# Side-chain changes in a minibinder against SfsA

The target is the DNA/RNA nuclease SfsA from Lapidilactobacillus, possibly one domain of it.

Target sequence: MRYPQVKLATFQARPNRFIADCQLDDQLVVAHVKNTGKCRELLVSGATVALTYCPSPQRKTDYDLIAVLHAGRWINLDSQIPNDLAAAGVRRGLIVLPGLAPVAEVRREVVFQDSRLDLAGTSRDNEAFFVEVKGVTLLNGQLAAFPDAVTTRGLKHVHTLMAAQQAGYQAYLLFIVQAAGITTMTINRRLQPALATAIAAAQAVGVQVLVYGCQVTADTIEVAEPLRFSLDIDFILPE

Starting binder, 76 residues: MTDEERKEALIRSGLSEDAAEKLVNAKNAAERKAALREFAEDEGDEELVEIIDEYFESGLKSQEEVQDFVKILLSN

Predicted starting complex, target first:
Amino acid sequence: MRYPQVKLATFQARPNRFIADCQLDDQLVVAHVKNTGKCRELLVSGATVALTYCPSPQRKTDYDLIAVLHAGRWINLDSQIPNDLAAAGVRRGLIVLPGLAPVAEVRREVVFQDSRLDLAGTSRDNEAFFVEVKGVTLLNGQLAAFPDAVTTRGLKHVHTLMAAQQAGYQAYLLFIVQAAGITTMTINRRLQPALATAIAAAQAVGVQVLVYGCQVTADTIEVAEPLRFSLDIDFILPE
Amino acid sequence: MTDEERKEALIRSGLSEDAAEKLVNAKNAAERKAALREFAEDEGDEELVEIIDEYFESGLKSQEEVQDFVKILLSN
Repeated sequence: MRYPQVKLATFQARPNRFIADCQLDDQLVVAHVKNTGKCRELLVSGATVALTYCPSPQRKTDYDLIAVLHAGRWINLDSQIPNDLAAAGVRRGLIVLPGLAPVAEVRREVVFQDSRLDLAGTSRDNEAFFVEVKGVTLLNGQLAAFPDAVTTRGLKHVHTLMAAQQAGYQAYLLFIVQAAGITTMTINRRLQPALATAIAAAQAVGVQVLVYGCQVTADTIEVAEPLRFSLDIDFILPE
Repeated sequence: MTDEERKEALIRSGLSEDAAEKLVNAKNAAERKAALREFAEDEGDEELVEIIDEYFESGLKSQEEVQDFVKILLSN
């Protein structure tokens, strides 16, 4: 996927979660941040960021902050793009759903038992599936972890996937790591041990955990290779 | 968009049907905030309450602005 009209800027400050002050050429501009997470390790004064120009009569700012250059690599920060990548990747067969015949139909944002799941559909053999998608931006070297903050909603989605599996659907928890150079992903159990426990229980009833890395530039993000998932790794924040 | 279409879009974004109904029927920013805050409280999600409170501190929010905010808020 490619963002339109991307410009590089220098991150100055984040007055609140929703905006960033950035130096673009000789001007201070305000960008909308497409991520409600704190991103404290990434959005530091002087960091190089990517801004996409997307003016609208309804908007107070003309720019979205979509990526940051950190430790020699671009990290995409767009909280909505993982769902688009997952839908396209599953439709194209770039993201393989193990245990199914090739995917025939993908629907987005489907409600199951009063909870929204990101993808649903059928294989060519009419096998029904659900996928919940999570974006991952928390990295240390070649290791990624989820979550970056305690997520009550993430825990609820794991339970909804378990219910879908038990109701006869094949359920998947799909992580999209929004950076390159990652080999392995784990759950940040120090932060949220209940999530790690719930994911282990989901695997025991047949929910499949999938992880994909991406190739990321200032203006592009593409799903790349599947990555290893392990609950047995202790994630430590980088210094 | 009709109010029913807005409600369906909010449910697809991840709101409960009750919260989506209250949000669509809200007449001002205070009622929009109350609808979202109640949803977050019912979920027991303290971080979500904090994010919602911060969003509405930055000024009055129209229904269209809140519709777009919900998509980002519940996409993480």

The site on the target combines a loop running through Asn16, Arg17 and Phe18, the strand residues Ile19 and His32, and loops at Lys34 to Gly37 and Gln58 to Thr61. It also takes in Ser79, Gln80, Glu109, Arg116, Lys134 and a helix bearing Thr152, Arg153 and Lys156. The binder faces it mainly with helices 4 and 5.

Every structure and binding outcome here is predicted, and nothing has been measured. Each variant is built on the working design, the best one so far, and compared with it.

## Variant 1: L60N and I72Y

Binder Leu60, in the loop between helices 4 and 5, has no steady contact with the target, while Ile72 in helix 5 rests against the target's His32. With Asn and Tyr in their places, computed binding goes down sharply.

The complex no longer settles into a reliable pose, so new contacts cannot be read. Tyrosine may be too bulky beside His32, or asparagine may unsettle the loop, but the pair cannot be separated. Neither is kept.

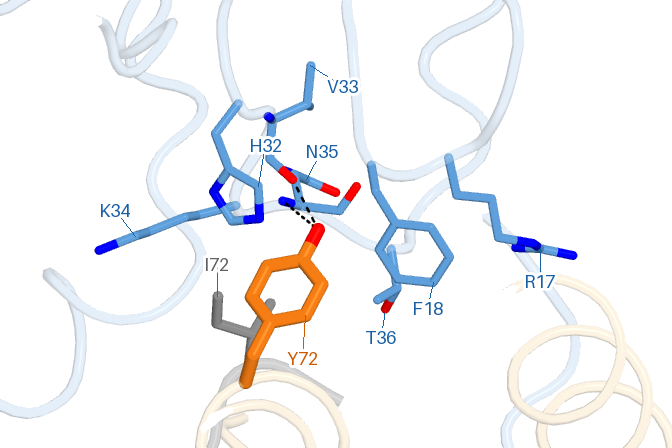
The I72Y change near target Phe18, His32 and Lys34, with the old side chain in gray, the new one in orange and target residues in blue. Here and below, any dashes link polar atoms that lie close in one sampled model; the discussion ignores those that don't recur across predictions.

## Variant 2: R12Y and S13I

Both changes fall in binder helix 1. Arg12 lies along the target's Glu109 and forms a salt bridge with it, and the backbones of Arg12 and Ser13 hydrogen-bond to target Arg116. Computed binding goes down, and the starting design stays.

Tyr12 still meets Glu109 and hydrogen-bonds to the target backbone there and at Arg108, while Ile13 keeps the backbone bond to Arg116. A neutral ring cannot replace the charge pairing, which is a plausible cost, though Ile13 may share the blame.

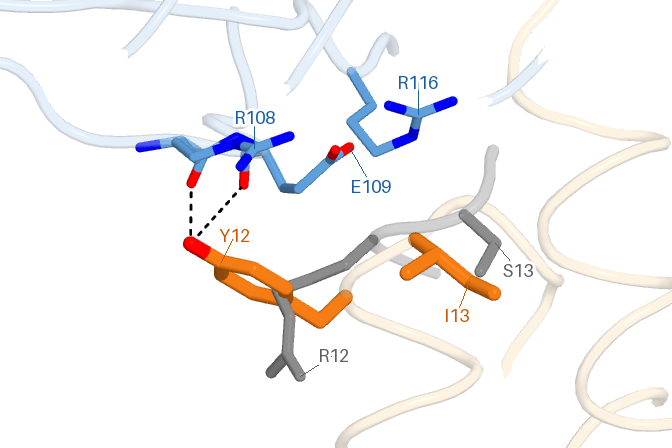
R12Y and S13I beside target Arg108, Glu109 and Arg116.

## Variant 3: K61Y

Binder Lys61, in the loop before helix 5, sits close to another positive charge, the target's Lys60. Tyrosine in its place makes computed binding go up, and K61Y enters the working design.

Tyr61 makes no lasting target contact, so the benefit probably comes from removing the repulsion. Its neighbor Leu60 now settles against target Ile19 and His32, and binder Glu54 adds a backbone hydrogen bond to target Asn16. These gains come with some losses, including the salt bridge from binder Glu50 to target Arg17.

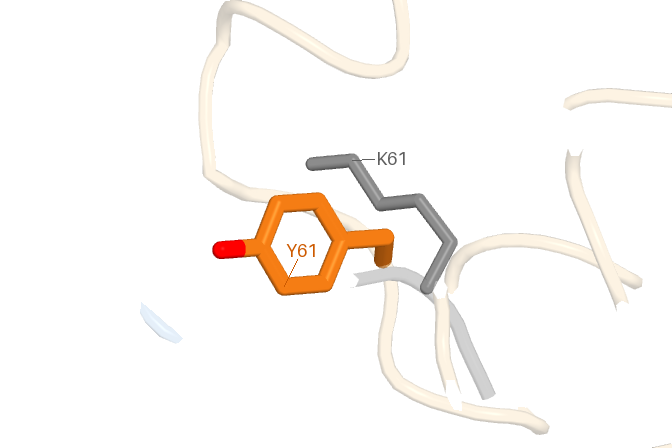
The K61Y change, with no target residue near enough to be drawn.

## Variant 4: Y55W

Tyr55 in binder helix 4 leans on the target's Phe18, and this variant enlarges it to tryptophan. Computed binding goes down, so tyrosine stays.

Trp55 keeps Phe18 and also reaches target His32, but the distant salt bridge between binder Arg12 and target Glu109 disappears. The larger ring may shift the whole binder, giving up more elsewhere than it gains locally.

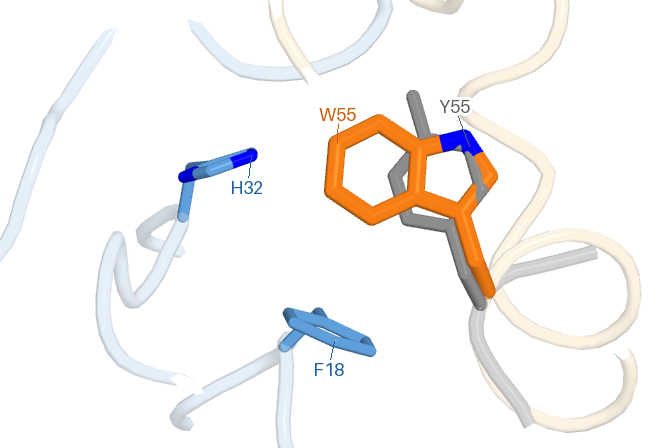
Y55W next to target Phe18 and His32.

## Variant 5: N25A and N76Q

Asn25 in binder helix 2 has no regular target partner, and the C-terminal Asn76 hydrogen-bonds to the target's Thr36. When they become Ala and Gln, computed binding goes up. Both are carried forward.

Ala25 stays out of contact. Gln76 hydrogen-bonds to target Asn35 and Thr36, lies against Ser79 and bonds through its backbone to Lys134. Binder Lys71 and Ser75 also gain hydrogen bonds to target Gln80. The extra methylene of glutamine probably lets its amide reach further into this polar patch, although alanine could also help by stabilizing helix 2.

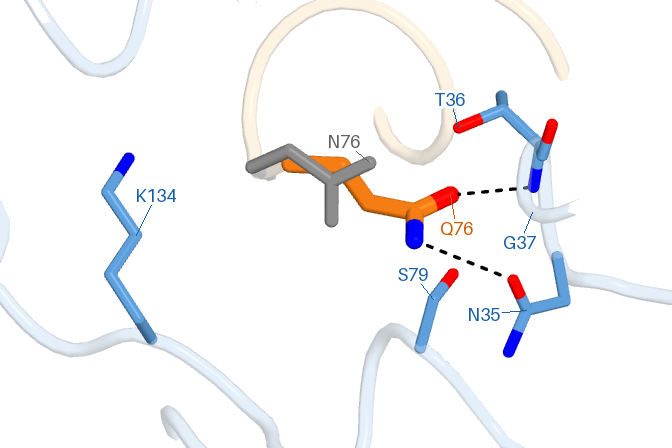
N76Q among target Asn35, Thr36, Ser79 and Lys134.

## Variant 6: E65Y

Binder Glu65, in helix 5, lies against target Gln58 and Arg59 and hydrogen-bonds to the backbone of target Lys60. With tyrosine here, computed binding goes down by a large margin, and the change is dropped.

Tyr65 touches the same Gln58 and Arg59 and hydrogen-bonds to the latter, but the bond to Lys60 is gone. So are the link from binder Ser62 to the Gln58 backbone and the Arg12 salt bridge. A carboxylate likely suits this positively charged loop better than a bulky neutral ring.

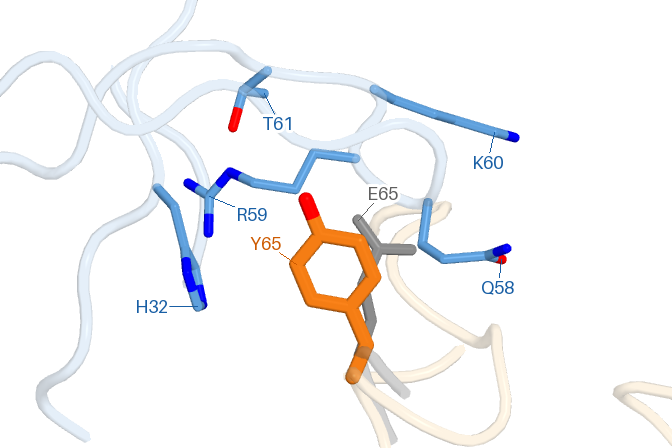
E65Y against the target loop from Gln58 to Thr61, with His32 nearby.

## Variant 7: E54Y

Glu54 in binder helix 4 nestles against target Asn16 and Arg17. Its backbone hydrogen-bonds to Asn16, and its side chain both bonds to the backbone of Arg17 and pairs with that residue's charge. Tyrosine sends computed binding down steeply, and Glu54 remains.

No dependable pose emerges for this variant. Judging from the old contacts, tyrosine removes a well-matched charge and may not fit so close to the loop.

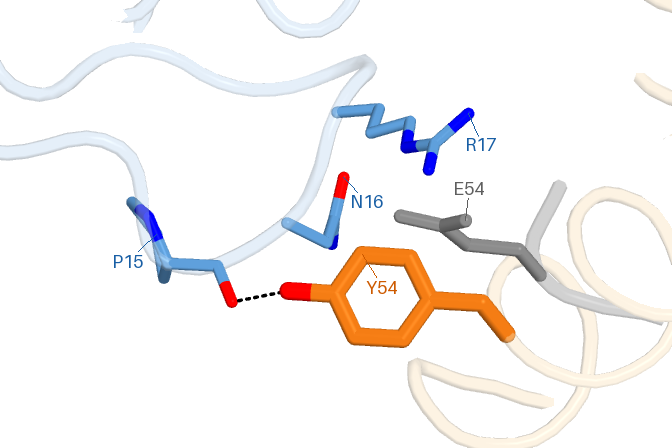
E54Y beside target Pro15, Asn16 and Arg17.

## Variant 8: L74P

Near the end of binder helix 5, Leu74 rests on the target's Arg153 and hydrogen-bonds to it through the backbone. Computed binding goes down with proline, which is not adopted.

Pro74 touches target Arg116 instead and makes a backbone bond to Lys134, while binder Lys71 and Ser75 lose their bonds to target Gln80. Proline has no backbone NH and a restricted geometry, so it may distort the last turn of the helix.

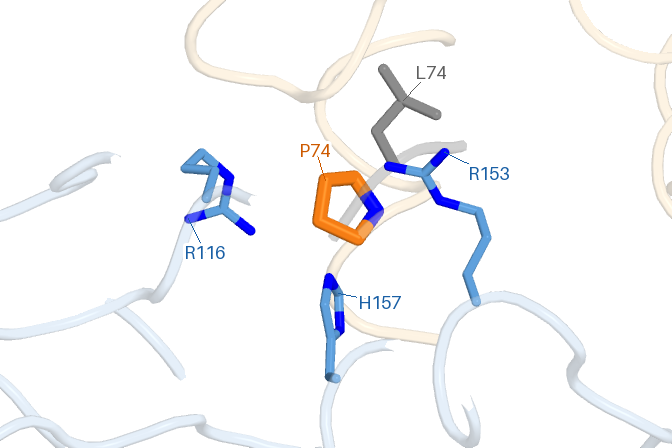
L74P near target Arg116, Arg153 and His157.

## Variant 9: S58Y

The small Ser58, at the end of binder helix 4, sits against target Ile19. Swapping it for tyrosine brings computed binding down a long way, so serine is retained.

Tyr58 touches both Ile19 and Val30 of the target, but binder Leu60 loses Ile19 and Arg12 loses target Glu109. The ring seems to compete with Leu60 for the same surface and to push the binder out of position.

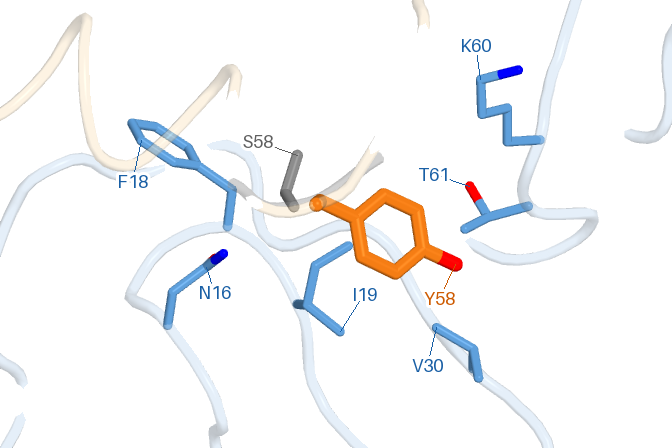
S58Y near target Ile19, Val30 and Lys60.

## Variant 10: E57I

Binder Glu57, in helix 4, only grazes the target's Asn16. As isoleucine, it takes computed binding down sharply, and the working design is unchanged.

Ile57 finds no steady partner. Binder Ile51 gains target Arg17, but Leu60 comes away from target Ile19 and His32. The slight original contact does not explain so large an effect. A β-branched residue may disturb the helix end that positions the Leu60 loop.

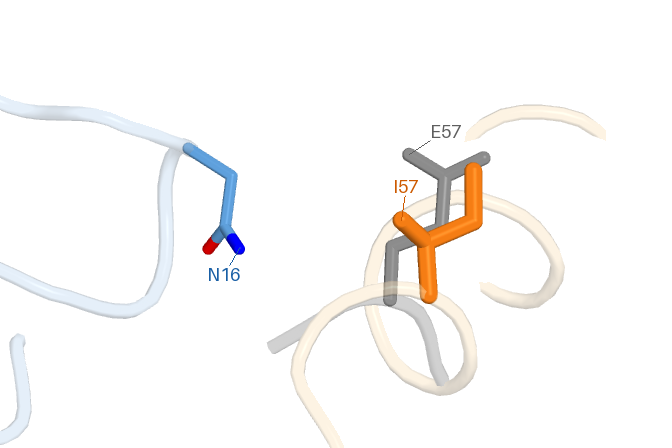
E57I with target Asn16.

## Variant 11: I11V

Ile11 in binder helix 1 has no consistent contact with the target, and valine shortens it by one carbon. Computed binding holds about level, so Ile11 stays.

Val11 is also out of contact, which suggests that the interface does not depend on the missing methyl group.

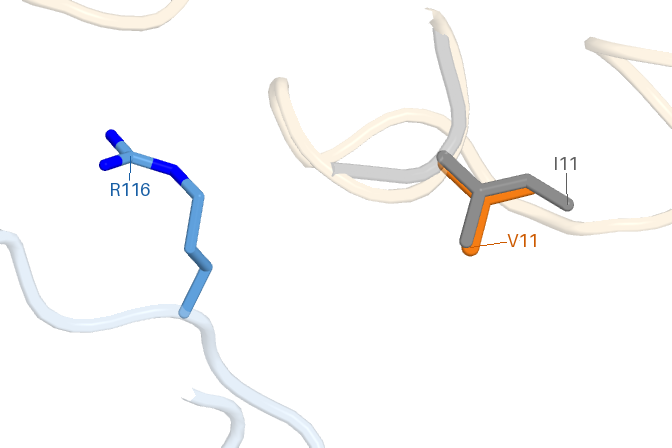
I11V, with target Arg116 nearby.

## Variant 12: I11L

The same non-contacting Ile11 now becomes leucine, which has equal size but different branching. Again computed binding is essentially unchanged, and isoleucine is kept.

Leu11 gains no target contact. The position appears to tolerate similar aliphatic side chains.

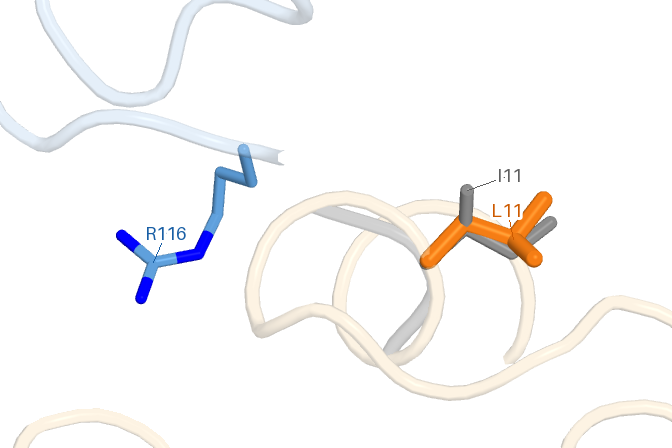
I11L in the vicinity of target Arg116.

## Variant 13: E54S

Binder Glu54, the partner of target Asn16 and Arg17, is shortened to serine. The result is that computed binding goes down, leaving glutamate in place.

Ser54 hydrogen-bonds to Asn16 through both backbone and side chain but has no hold on Arg17. Further off, binder Lys71 and Ser75 lose their bonds to target Gln80. Since both a small and a large neutral residue fare worse, glutamate's charge and reach toward Arg17 probably matter.

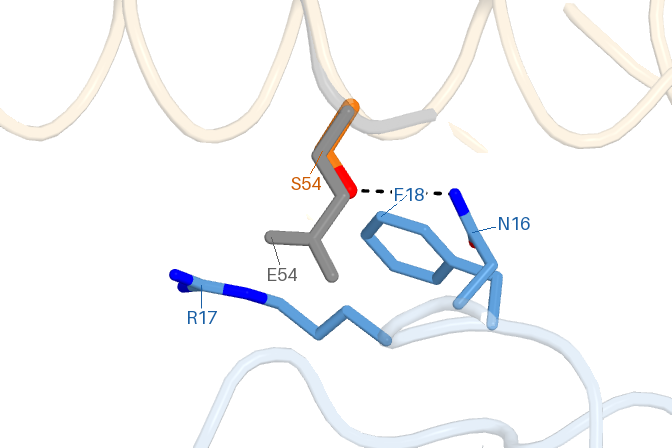
E54S beside target Asn16, Arg17 and Phe18.

## Variant 14: G14A and Q76N

Binder Gly14, in the loop after helix 1, just brushes target Arg116, while Gln76 engages target Asn35, Thr36, Ser79 and Lys134. With alanine at 14 and asparagine back at 76, computed binding goes down heavily. Both changes are discarded.

Ala14 has no stable contact, and Asn76 only skims target Lys134 and Thr151. Binder Arg12 also separates from target Glu109. The shorter amide seems unable to sustain the polar network, but alanine may also strain a turn that needs glycine, so the loss cannot be assigned to either alone.

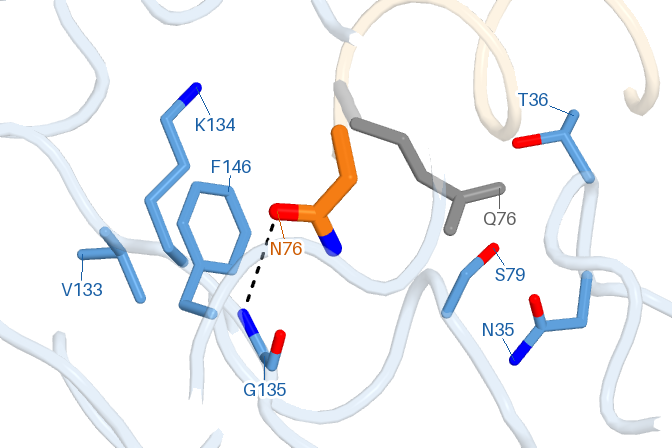
Q76N near target Asn35, Thr36, Ser79 and Lys134.

## Variant 15: L74A

Binder Leu74, which lies on target Arg153 and bonds to it through the backbone, is trimmed to alanine. Computed binding goes up, and L74A joins the working design.

The Ala74 backbone hydrogen-bonds to target Arg116. Binder Asp68 gains a salt bridge to target Lys34 and a hydrogen bond to Gln80, and Gln76 adds a bond to target Ser79. The Gln80 bonds from binder Lys71 and Ser75 vanish, as they do with proline, so that loss is unlikely to explain the proline result. Alanine probably removes bulk while preserving the helix, letting helix 5 seat more favorably.

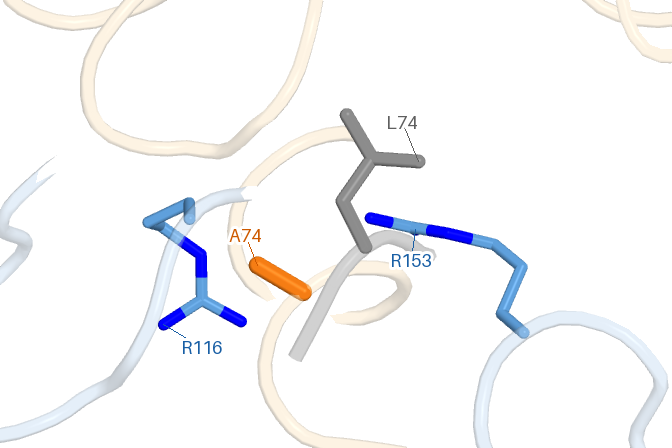
L74A with target Arg116 and Arg153.

## Variant 16: L60H

Binder Leu60 by now rests against target Ile19, His32 and Lys60. Histidine in this loop position drives computed binding down sharply and is not kept.

His60 makes only a backbone hydrogen bond to target Lys60. The salt bridge from binder Asp68 to target Lys34 is lost, as is the backbone bond from Glu54 to target Asn16. A polar ring appears to be a poor substitute for leucine on this partly hydrophobic patch, which may also bear on L60N in variant 1.

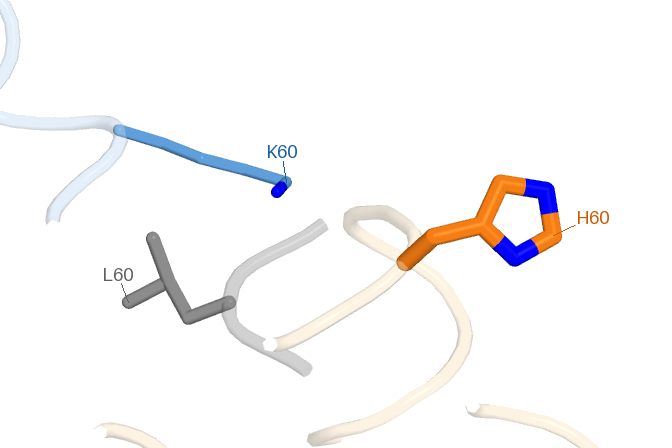
L60H beside target Lys60, with the old binder laid onto the new pose.

## The resulting design

The best design is variant 15, which carries N25A, K61Y, L74A and N76Q. Its computed binding is far above that of the starting design, and its interface is predicted with confidence.

Final sequence: MTDEERKEALIRSGLSEDAAEKLVAAKNAAERKAALREFAEDEGDEELVEIIDEYFESGLYSQEEVQDFVKILASQ

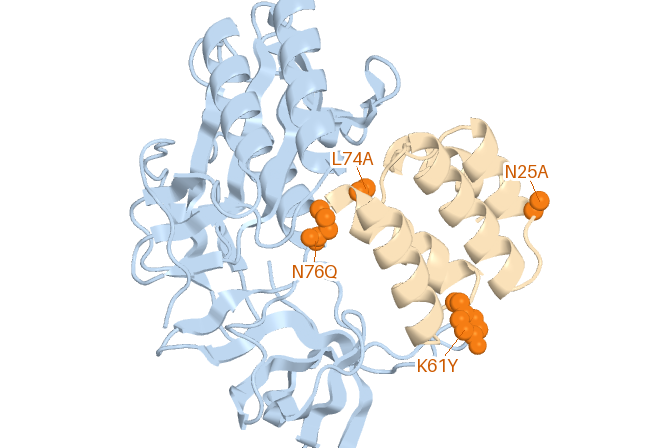
The whole final complex, with the target in pale blue, the binder in pale orange and the side chains that differ from the start as orange spheres.

## What this target wants from a binder

The predictions favor a closely fitted hydrophobic center. Binder Ile51, Tyr55 and Phe69 gather on target Phe18, Leu60 covers Ile19 and His32, and a small residue at 58 leaves it room. Ile72 lies against target Lys34 and Gln80.

Around this center, they favor acidic side chains facing the target's basic ones: Glu54 at Arg17, Glu65 at the Arg59 and Lys60 loop, Asp68 at Lys34 and Glu43 at Lys156. Binder Arg12 supplies the reverse pairing with target Glu109, and every variant that loses this bridge has lower computed binding. At the C-terminus, the models prefer a small, helix-friendly residue at 74 and probably the longer amide of glutamine at 76, reaching target Thr36 and Ser79. Position 11 accepts Ile, Val or Leu about equally.

The predictions argue against a positive charge at binder position 61, larger aromatic rings at 54, 55, 58 or 65, a polar residue at 60, isoleucine at 57 and proline at 74. In these models, an extra local contact is a poor trade when it disturbs the fit elsewhere, and removing a repulsion or some bulk can do more.